# Side-chain replacements in a minibinder against RsfS

The target is the ribosomal silencing factor RsfS from Micrococcaceae, a member of a protein family that keeps ribosomal subunits apart.

Target sequence: MAITELVLSELRTAASAAADKLATNIVGLDVGERLGITDAFLVCSAPSERQIGAIVDEVERQLKEQHDSSPLRREGRGSGTWVLLDYGHMVVHVQHEEERAVYGLDRLYADVAKVDLQLPAEQ

Starting minibinder, 87 residues: SDEEELERLIERLAEEIDGLDEEEFAERARELFELLNRIIERALERNGDEETRERLRRLTISFYRAMRRIFAEFRRAQRRRRRRRRR

Structure prediction before any mutation:
């Protein structure tokens, strides 16, 4: 299943917002065929709960400003090493970088297509 | 139901975390994610309308909530074991 232009645009906005707050390992996953209940995941990480919160706030701000999009549900906001924002057509995961391998989403979805997020190259 | 079975298996994992190292825990968690995906796949094969998709999305988010709690408990258990081994 191909991600629609709308989903791609919102995914890229969320990824850019995360990058603005220095998230690491920002990955877009085309999960629609595998999972069936949403079209895409955005997964990214940060080294502290405070920075995770900053990333979440910026993602919500830019999606609201640029797409008039707000999450249907939030989990873990405010205090946690894994915050989840459910936008319906996509889900944004912001995870603590030291815990990300244990959570295992990257490994679980290693075979799905990665989305071209059009982020600047990182060193 | 499949959902009740999934919840029971989640609770069982939570009860067993003290006996698992990190690799074992991650593998057990992966098995639960895969089970969730199979449950979703089967439900959508029976009925793929938007109401069903929304219900399954809520189930998925609830599952992630439970798993986030279990991951936190696992970290707490690991800290206790590391403290004891140093003694």
């Amino acid at each position: 299943m191909a991600i629609t232009e709308l989903v791609l645009s919102e995914l890229r906005t969320a990824a850019s917002a995360a990058a603005d707050k220095l998230a690491t390992n920002i990955v877009g996953l085309d999960v629609g065929e595998r999972l069936g209940i949403t079209d895409a995941f955005l997964v990214c990480s940060a080294p502290s709960e405070r920075q995770i919160g900053a990333i979440v706030d910026e993602v919500e701000r830019q999606l609201k400003e640029q797409h008039d999009s707000s999450p249907l549900r939030r989990e873990g906001r405010g205090s946690g090493t894994w915050v989840l924002l459910d936008y319906g057509h996509m889900v944004v995961h912001v995870q603590h970088e030291e815990e990300r391998a244990v959570y295992g989403l990257d490994r679980l979805y290693a075979d799905v297509a990665k989305v071209d997020l059009q982020l600047p190259a990182e060193q | 139901s499949d959902e009740e079975e999934l919840e029971r298996l989640i609770e069982r994992l939570a009860e067993e975390i003290d006996g698992l190292d990190e690799e074992e825990f991650a593998e057990r968690a992966r098995e639960l994610f895969e089970l969730l995906n199979r449950i979703i796949e089967r439900a959508l094969e029976r009925n793929g309308d938007e109401e069903t998709r929304e219900r399954l999305r809520r189930l998925t988010i609830s599952f992630y909530r439970a798993m986030r709690r279990i991951f936190a408990e696992f970290r707490r258990a690991q800290r206790r074991r590391r403290r004891r081994r140093r003694r």

The binder's second and third helices cover a site comprising the target's loop around Ile37, a sheet bearing Arg73, Glu75, Leu84 and Asp86, and a largely helical stretch from Glu98 to Tyr109.

Every structure here, and every gain, loss or tie, is computed rather than measured. Each candidate is built on the baseline, the best design so far, and its replacements carry forward only if it improves on that design.

## Glu34 to Lys, Phe71 to Leu

In silico, affinity declines relative to the baseline with Glu34 to Lys and Phe71 to Leu. On helix 2, Lys34 gives up a faint contact with target Leu108. On helix 3, Leu71 keeps target Val102 and Tyr103 but trades Trp82 for Glu99. Either replacement could be responsible.

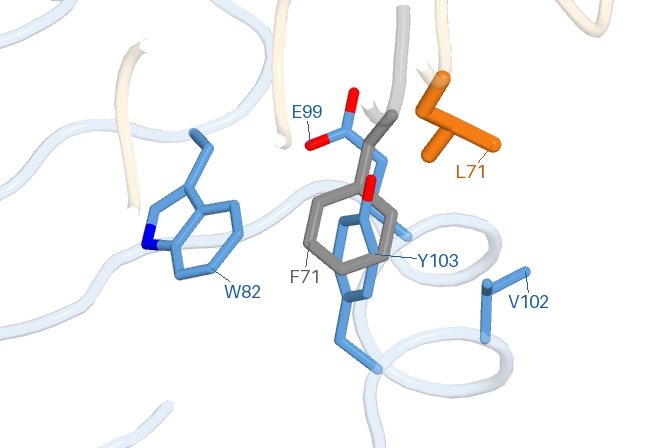
Phe71 to Leu, with the old side chain gray, the new one orange, and target Trp82, Glu99, Val102 and Tyr103 blue. Only one of the repeated predictions is pictured each time, with dashes for its possible hydrogen bonds; the discussion ignores those that don't recur across predictions.

## Arg53 to Glu, Tyr64 to Glu

Arg53 to Glu and Tyr64 to Glu render the binder far less potent in the prediction, which no longer places it reliably. In the baseline, Arg53 hydrogen-bonds to the backbone of target Gly36, and Tyr64 rests against target Leu84 and His93. Glutamate probably suits neither role, since it cannot donate that bond and is costly to bury.

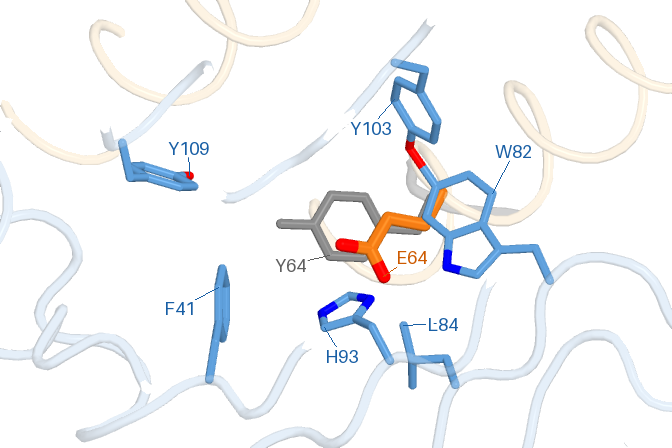
Tyr64 to Glu, with target Trp82, Leu84 and His93.

## Glu34 to Asp, Arg65 to Tyr

If Glu34 becomes Asp and Arg65 becomes Tyr, the binder is expected to bind worse. Asp34 has no lasting target contact. Tyr65 replaces a salt bridge to target Glu75 with packing across Arg73, Glu75 and Leu84. Binder Glu54 and Arg68 also lose polar contacts, so the ring may be unsettling its neighbours.

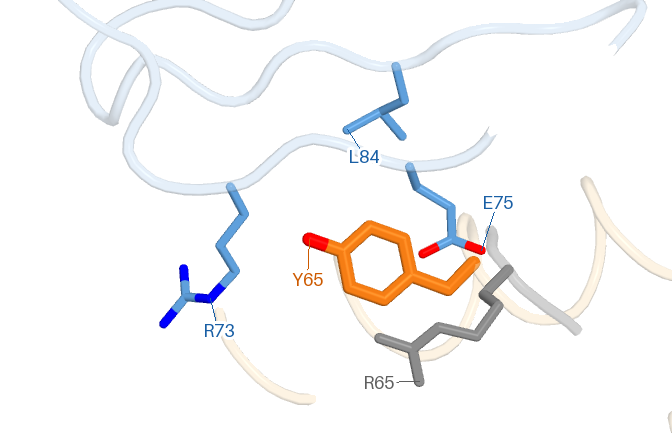
Arg65 to Tyr, with target Arg73, Glu75 and Leu84.

## Arg57 to Lys, Arg58 to Ala

Computed affinity falls with Arg57 to Lys and Arg58 to Ala. Arg57 lies against target Ile37 and Gly88 and hydrogen-bonds to their backbones, whereas Lys57 makes only a salt bridge to target Asp86. Ala58 removes a positive charge near target Arg73, but any relief apparently fails to cover the losses.

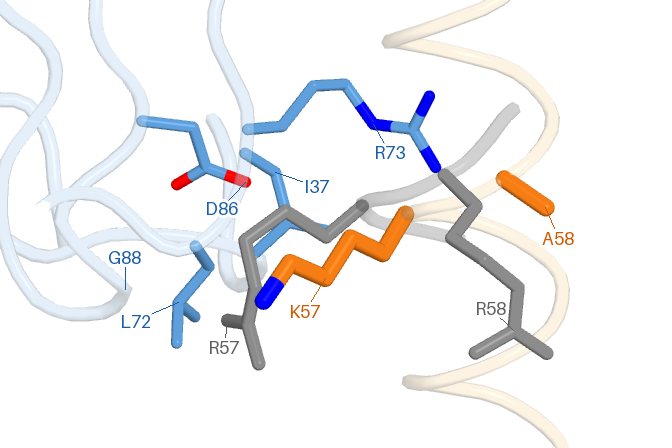
Arg57 to Lys and Arg58 to Ala, with target Ile37, Arg73, Asp86 and Gly88.

## Glu54 to Met

Glu54 to Met lowers the binder's predicted potency. The salt bridge to target Arg73 disappears, and methionine finds no stable partner. Binder Ile61 also slips away from target Glu75 and Leu84, so the cost may combine lost charge pairing with looser packing.

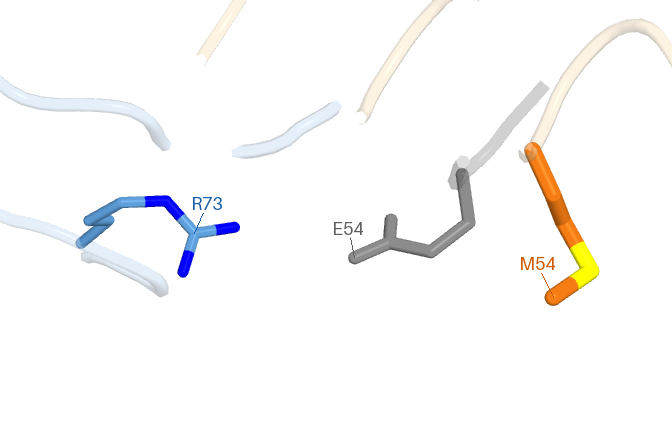
Glu54 to Met, with target Arg73.

## Ala26 to Tyr, Phe71 to Leu

With Ala26 to Tyr and Phe71 to Leu, the binder is predicted to bind about equally well, and the baseline stands. Ala26 only grazes target Val102, while Tyr26 reaches Tyr103, Arg107 and Leu108. Leu71 retains the phenylalanine's partners, but binder Arg75 loses its salt bridge to target Glu99. Gains and losses may cancel.

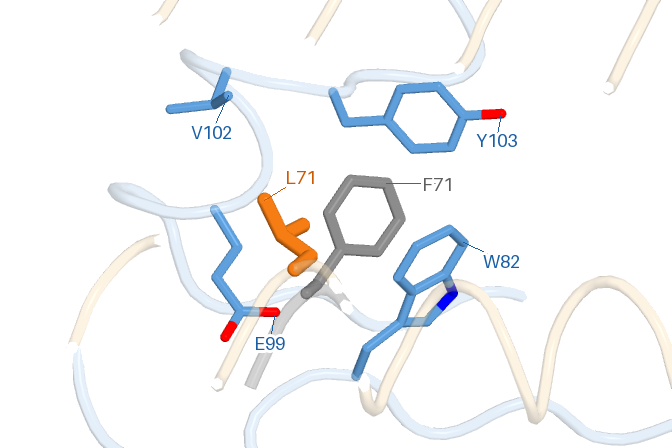
Phe71 to Leu, with target Trp82, Glu99, Val102 and Tyr103.

## Glu22 to Pro, Ile61 to Tyr

Modelled affinity drops with Glu22 to Pro and Ile61 to Tyr. Pro22 loses contact with target Val102. Tyr61 hydrogen-bonds to target Glu75 and leans on Arg73, but leaves Leu84 and Asp86. The ring may fit the sheet less snugly than isoleucine.

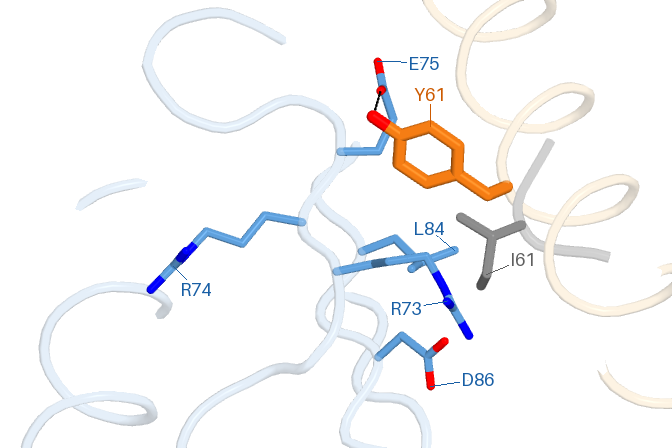
Ile61 to Tyr, with target Arg73, Glu75, Leu84 and Asp86.

## Arg53 to Ala, Arg57 to Tyr

Arg53 to Ala and Arg57 to Tyr make the binder less potent in silico. Together they remove the arginines' hydrogen bonds to the backbone of target Gly36, Ile37 and Gly88. Tyr57 bonds to target Asp86 instead, which seems a poor substitute for holding the loops.

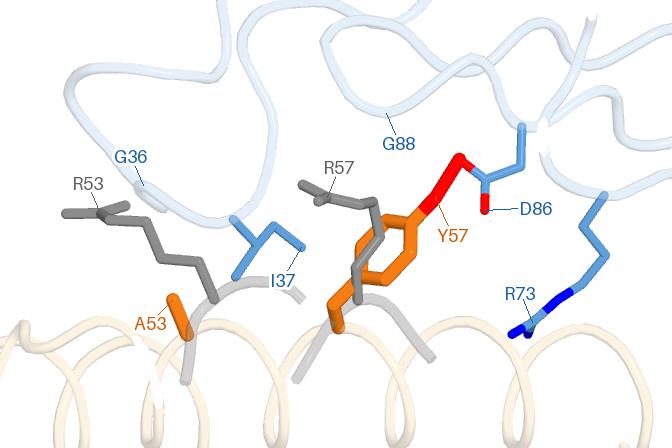
Arg53 to Ala and Arg57 to Tyr, with target Gly36, Ile37, Asp86 and Gly88.

## Glu22 to Gln, Phe71 to Thr

If Glu22 becomes Gln and Phe71 becomes Thr, predicted binding is about as good, and neither is kept. Gln22 adds a hydrogen bond to the backbone of target Ala101. Thr71 leaves target Trp82 and Val102 but hydrogen-bonds to Tyr103, which binder Phe25, Ala29 and Phe33 now also contact. These additions may offset the missing ring.

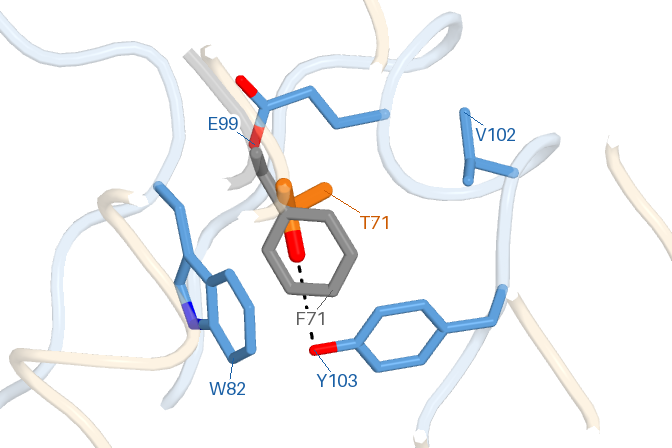
Phe71 to Thr, with target Trp82, Glu99, Val102 and Tyr103.

## Phe33 to Leu, Arg58 to Glu

In silico, the candidate with Phe33 to Leu and Arg58 to Glu has lower affinity than the baseline. Leu33 keeps target Leu108 and exchanges Leu105 for Tyr109. Glu58 could in principle pair with target Arg73, but forms no lasting contact. The contacts do not clearly explain the decline.

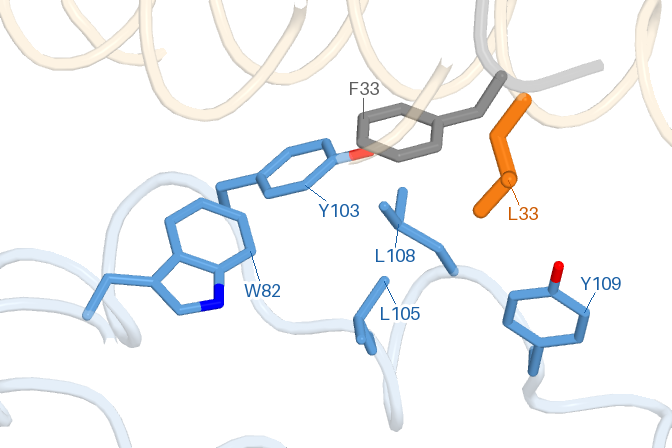
Phe33 to Leu, with target Leu105, Leu108 and Tyr109.

## Arg65 to Ala

Arg65 to Ala renders the binder far more potent in the prediction, and this candidate becomes the baseline. Ala65 still touches target Glu75, without the salt bridge, and the bridge from binder Glu54 to target Arg73 also goes. However, binder Tyr64 gains packing on target Trp82 and Leu105, and Ser62 hydrogen-bonds to target Arg73. A small, helix-favoring residue probably lets helix 3 settle better than either arginine or tyrosine does.

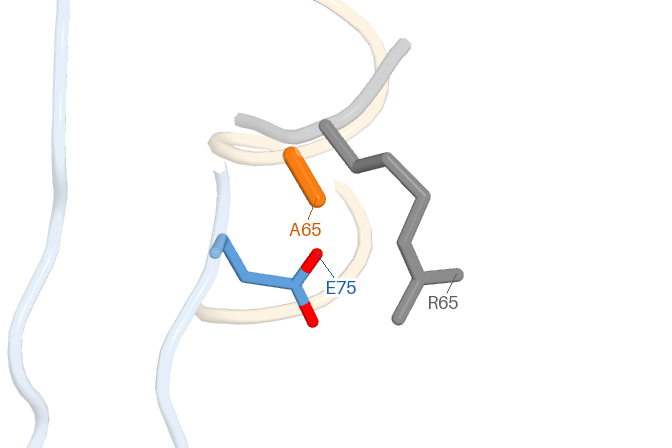
Arg65 to Ala, with target Glu75.

## Arg57 to Lys

If Arg57 alone becomes Lys, the binder is expected to bind far worse. Arginine packs against target Ile37 and hydrogen-bonds to its backbone, while lysine merely brushes Ile37, Asp86 and Gly88. The charge is unchanged, which suggests that the flat guanidinium group and its hydrogen bonding are what matter.

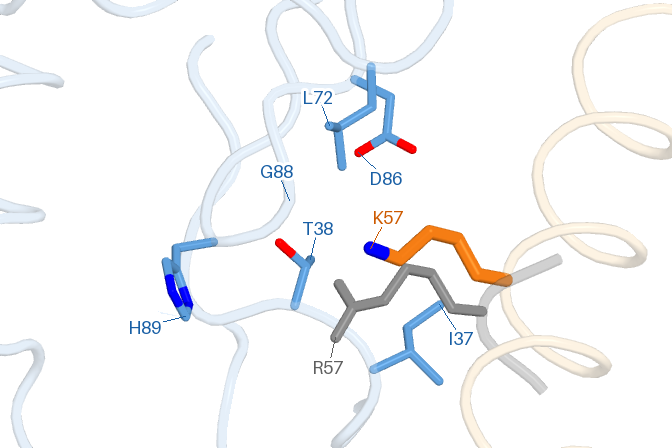
Arg57 to Lys, with target Ile37, Asp86 and Gly88.

## Ile61 to Val, Met67 to Leu

Computed affinity declines with Ile61 to Val and Met67 to Leu. The shorter Val61 keeps target Leu84 but trades Asp86 for Glu75, and Leu67 adds only a glancing contact with target Trp82. Binder Tyr64 loses target Phe41 and Leu105, so weaker central packing is a plausible cause.

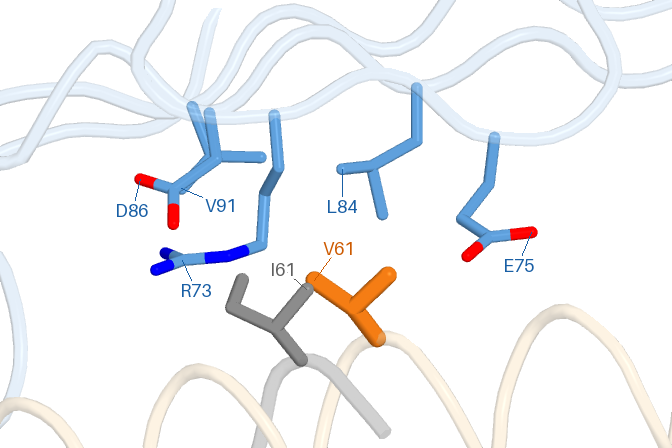
Ile61 to Val, with target Arg73, Glu75, Leu84 and Asp86.

## Asn37 to Val, Ala72 to Glu

Asn37 to Val and Ala72 to Glu sharply reduce predicted potency. Binder Val37 touches target Leu35 as asparagine does, and Glu72 gains a hydrogen bond to target Thr81. These contacts leave so large a drop unexplained. Valine's low helix propensity, or added negative charge near an acidic region of the target, might contribute.

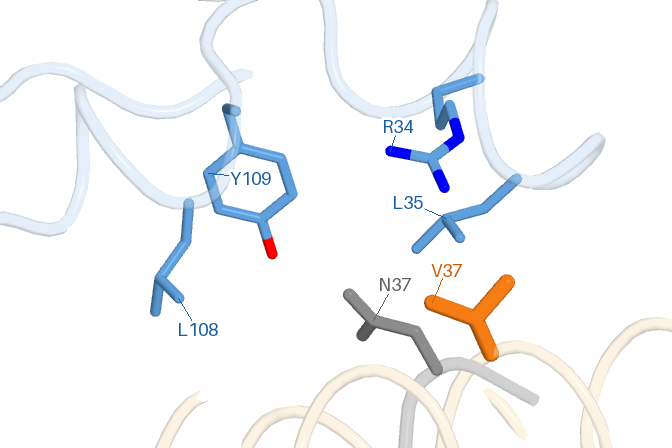
Binder Asn37 to Val, with target Leu35, Leu108 and Tyr109.

## Arg30 to Gln, Arg68 to Gly

With Arg30 to Gln and Arg68 to Gly, the binder is predicted to bind better, and both carry forward. Arg30 sits near the like charge of target Arg107, whereas neutral Gln30 packs against it. Gly68 gives up side-chain contacts with target Gly76 and Trp82, and its backbone hydrogen-bonds to Thr81. Reduced repulsion, a closer approach or both could explain the gain.

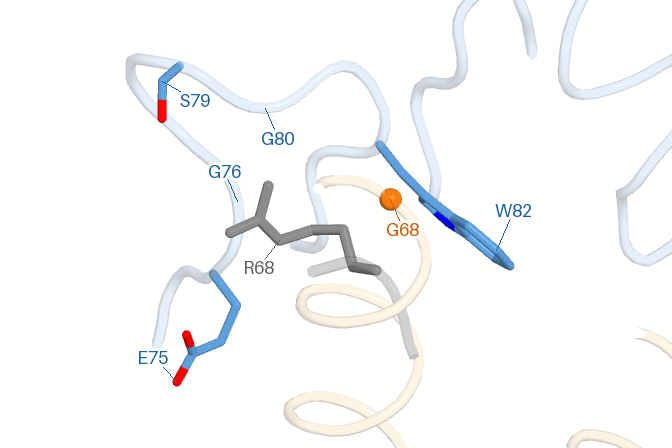
Arg68 to Gly, with target Gly76, Gly80 and Trp82.

## Phe33 to Leu, Arg75 to Lys

Modelled affinity improves with Phe33 to Leu and Arg75 to Lys, giving a new baseline. Leu33 leaves target Trp82 for Tyr103 and Gly104 while keeping Leu108, and binder Gln30 gains a hydrogen bond to the Gly104 backbone. Binder Lys75 moves the salt bridge from target Glu99 to Glu98. Leu33 also appears in an earlier, weaker candidate, so any benefit from it may depend on context.

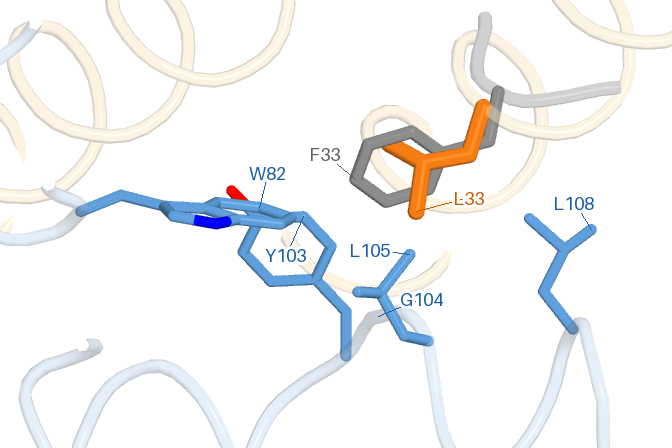
Phe33 to Leu, with target Trp82, Tyr103, Gly104 and Leu108.

## Gln30 to Asn, Phe71 to Ile

Gln30 to Asn and Phe71 to Ile leave the binder less potent in silico. Asn30 hydrogen-bonds to the backbone of target Val102 and Gly104 but no longer packs against Arg107. Ile71 trades target Glu98 and Val102 for Tyr103. Binder Glu22 and Ala26 also leave target Val102, and uncovering this hydrophobic residue may be costly.

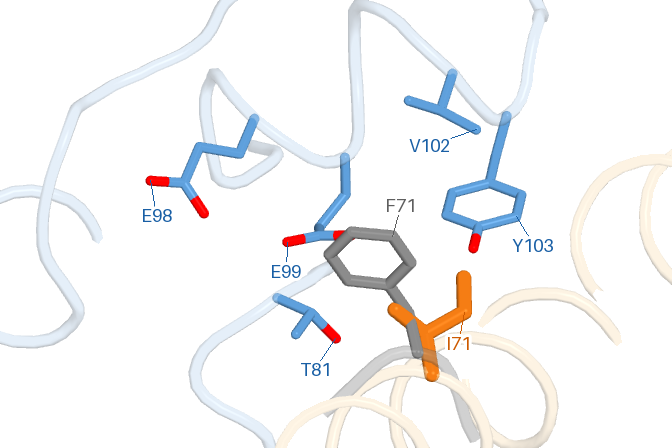
Phe71 to Ile, with target Glu98, Glu99, Val102 and Tyr103.

## Leu33 to Ile, Arg53 to Glu

If Leu33 becomes Ile and Arg53 becomes Glu, the binder is expected to bind far worse. Ile33, branched closer to its backbone, retains only target Leu108. Glu53 loses the hydrogen bond to target Gly36 and scarcely meets the loop. Both candidates with Glu53 fare very poorly, though neither isolates it.

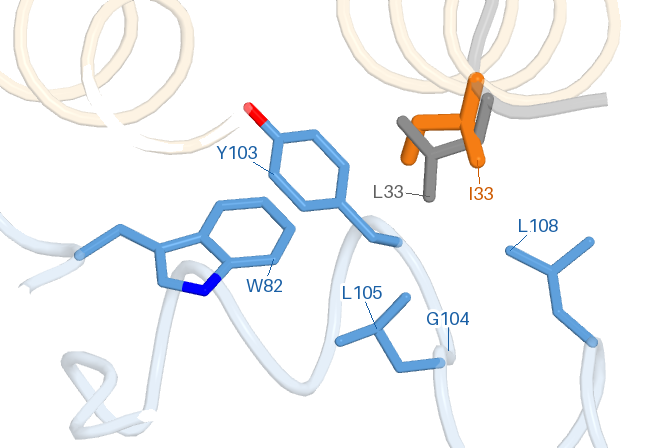
Leu33 to Ile, with target Tyr103, Gly104 and Leu108.

## Ile61 to Val, Phe71 to Ala

In silico, affinity falls below the baseline with Ile61 to Val and Phe71 to Ala. Val61 keeps target Glu75 but loses Leu84, Asp86 and Val91. Ala71 touches target Glu99 and Tyr103 but not Glu98 or Val102. Shrinking both side chains probably leaves the interface underfilled.

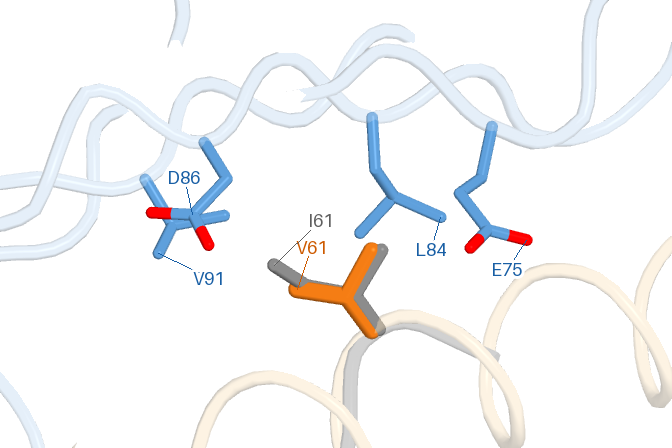
Ile61 to Val, with target Glu75, Leu84, Asp86 and Val91.

## The final design and the target's preferences

The best design carries Arg30 to Gln, Phe33 to Leu, Arg65 to Ala, Arg68 to Gly and Arg75 to Lys. It is predicted to bind far better than the start, with a confidently modelled interface.

Final sequence: SDEEELERLIERLAEEIDGLDEEEFAERAQELLELLNRIIERALERNGDEETRERLRRLTISFYAAMGRIFAEFKRAQRRRRRRRRR

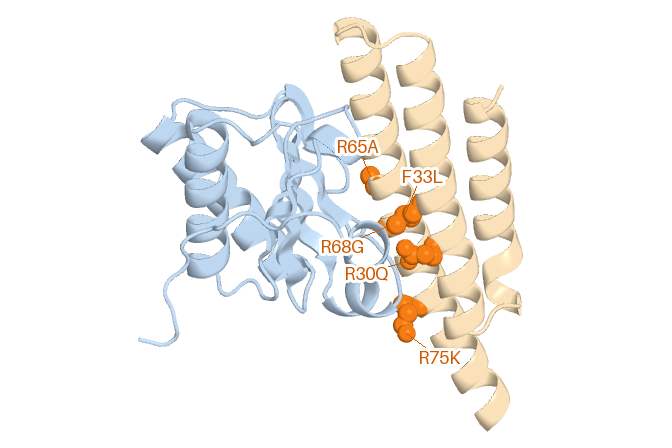
The final complex, with the target pale blue, the binder pale orange and side chains that differ from the start as orange spheres.

The clearest preferences come from single replacements. The predictions favor arginine at binder position 57 to hold the backbone of target Ile37, a small alanine at 65 over target Glu75, and glutamate rather than methionine at 54, beside target Arg73.

Paired replacements give less certain guidance. They favor keeping binder Arg53 against the target's Gly36 loop, and Ile61 and Tyr64 on the sheet around target Leu84. On helix 2, they favor neutral Gln30 beside target Arg107, with Leu33 against target Tyr103 and Leu108. Toward the end of helix 3, they favor Gly68 near target Thr81 and Lys75 near target Glu98. Binder Phe71 covers target Val102, although leucine or threonine is tolerated in some pairings.

The predictions argue against lysine or tyrosine at binder position 57, glutamate at 53 or 64, valine or tyrosine at 61, bulk at 65, and Val37 together with Glu72. Overall, they favor close packing and hydrogen bonds to the target's backbone, even at the cost of a salt bridge.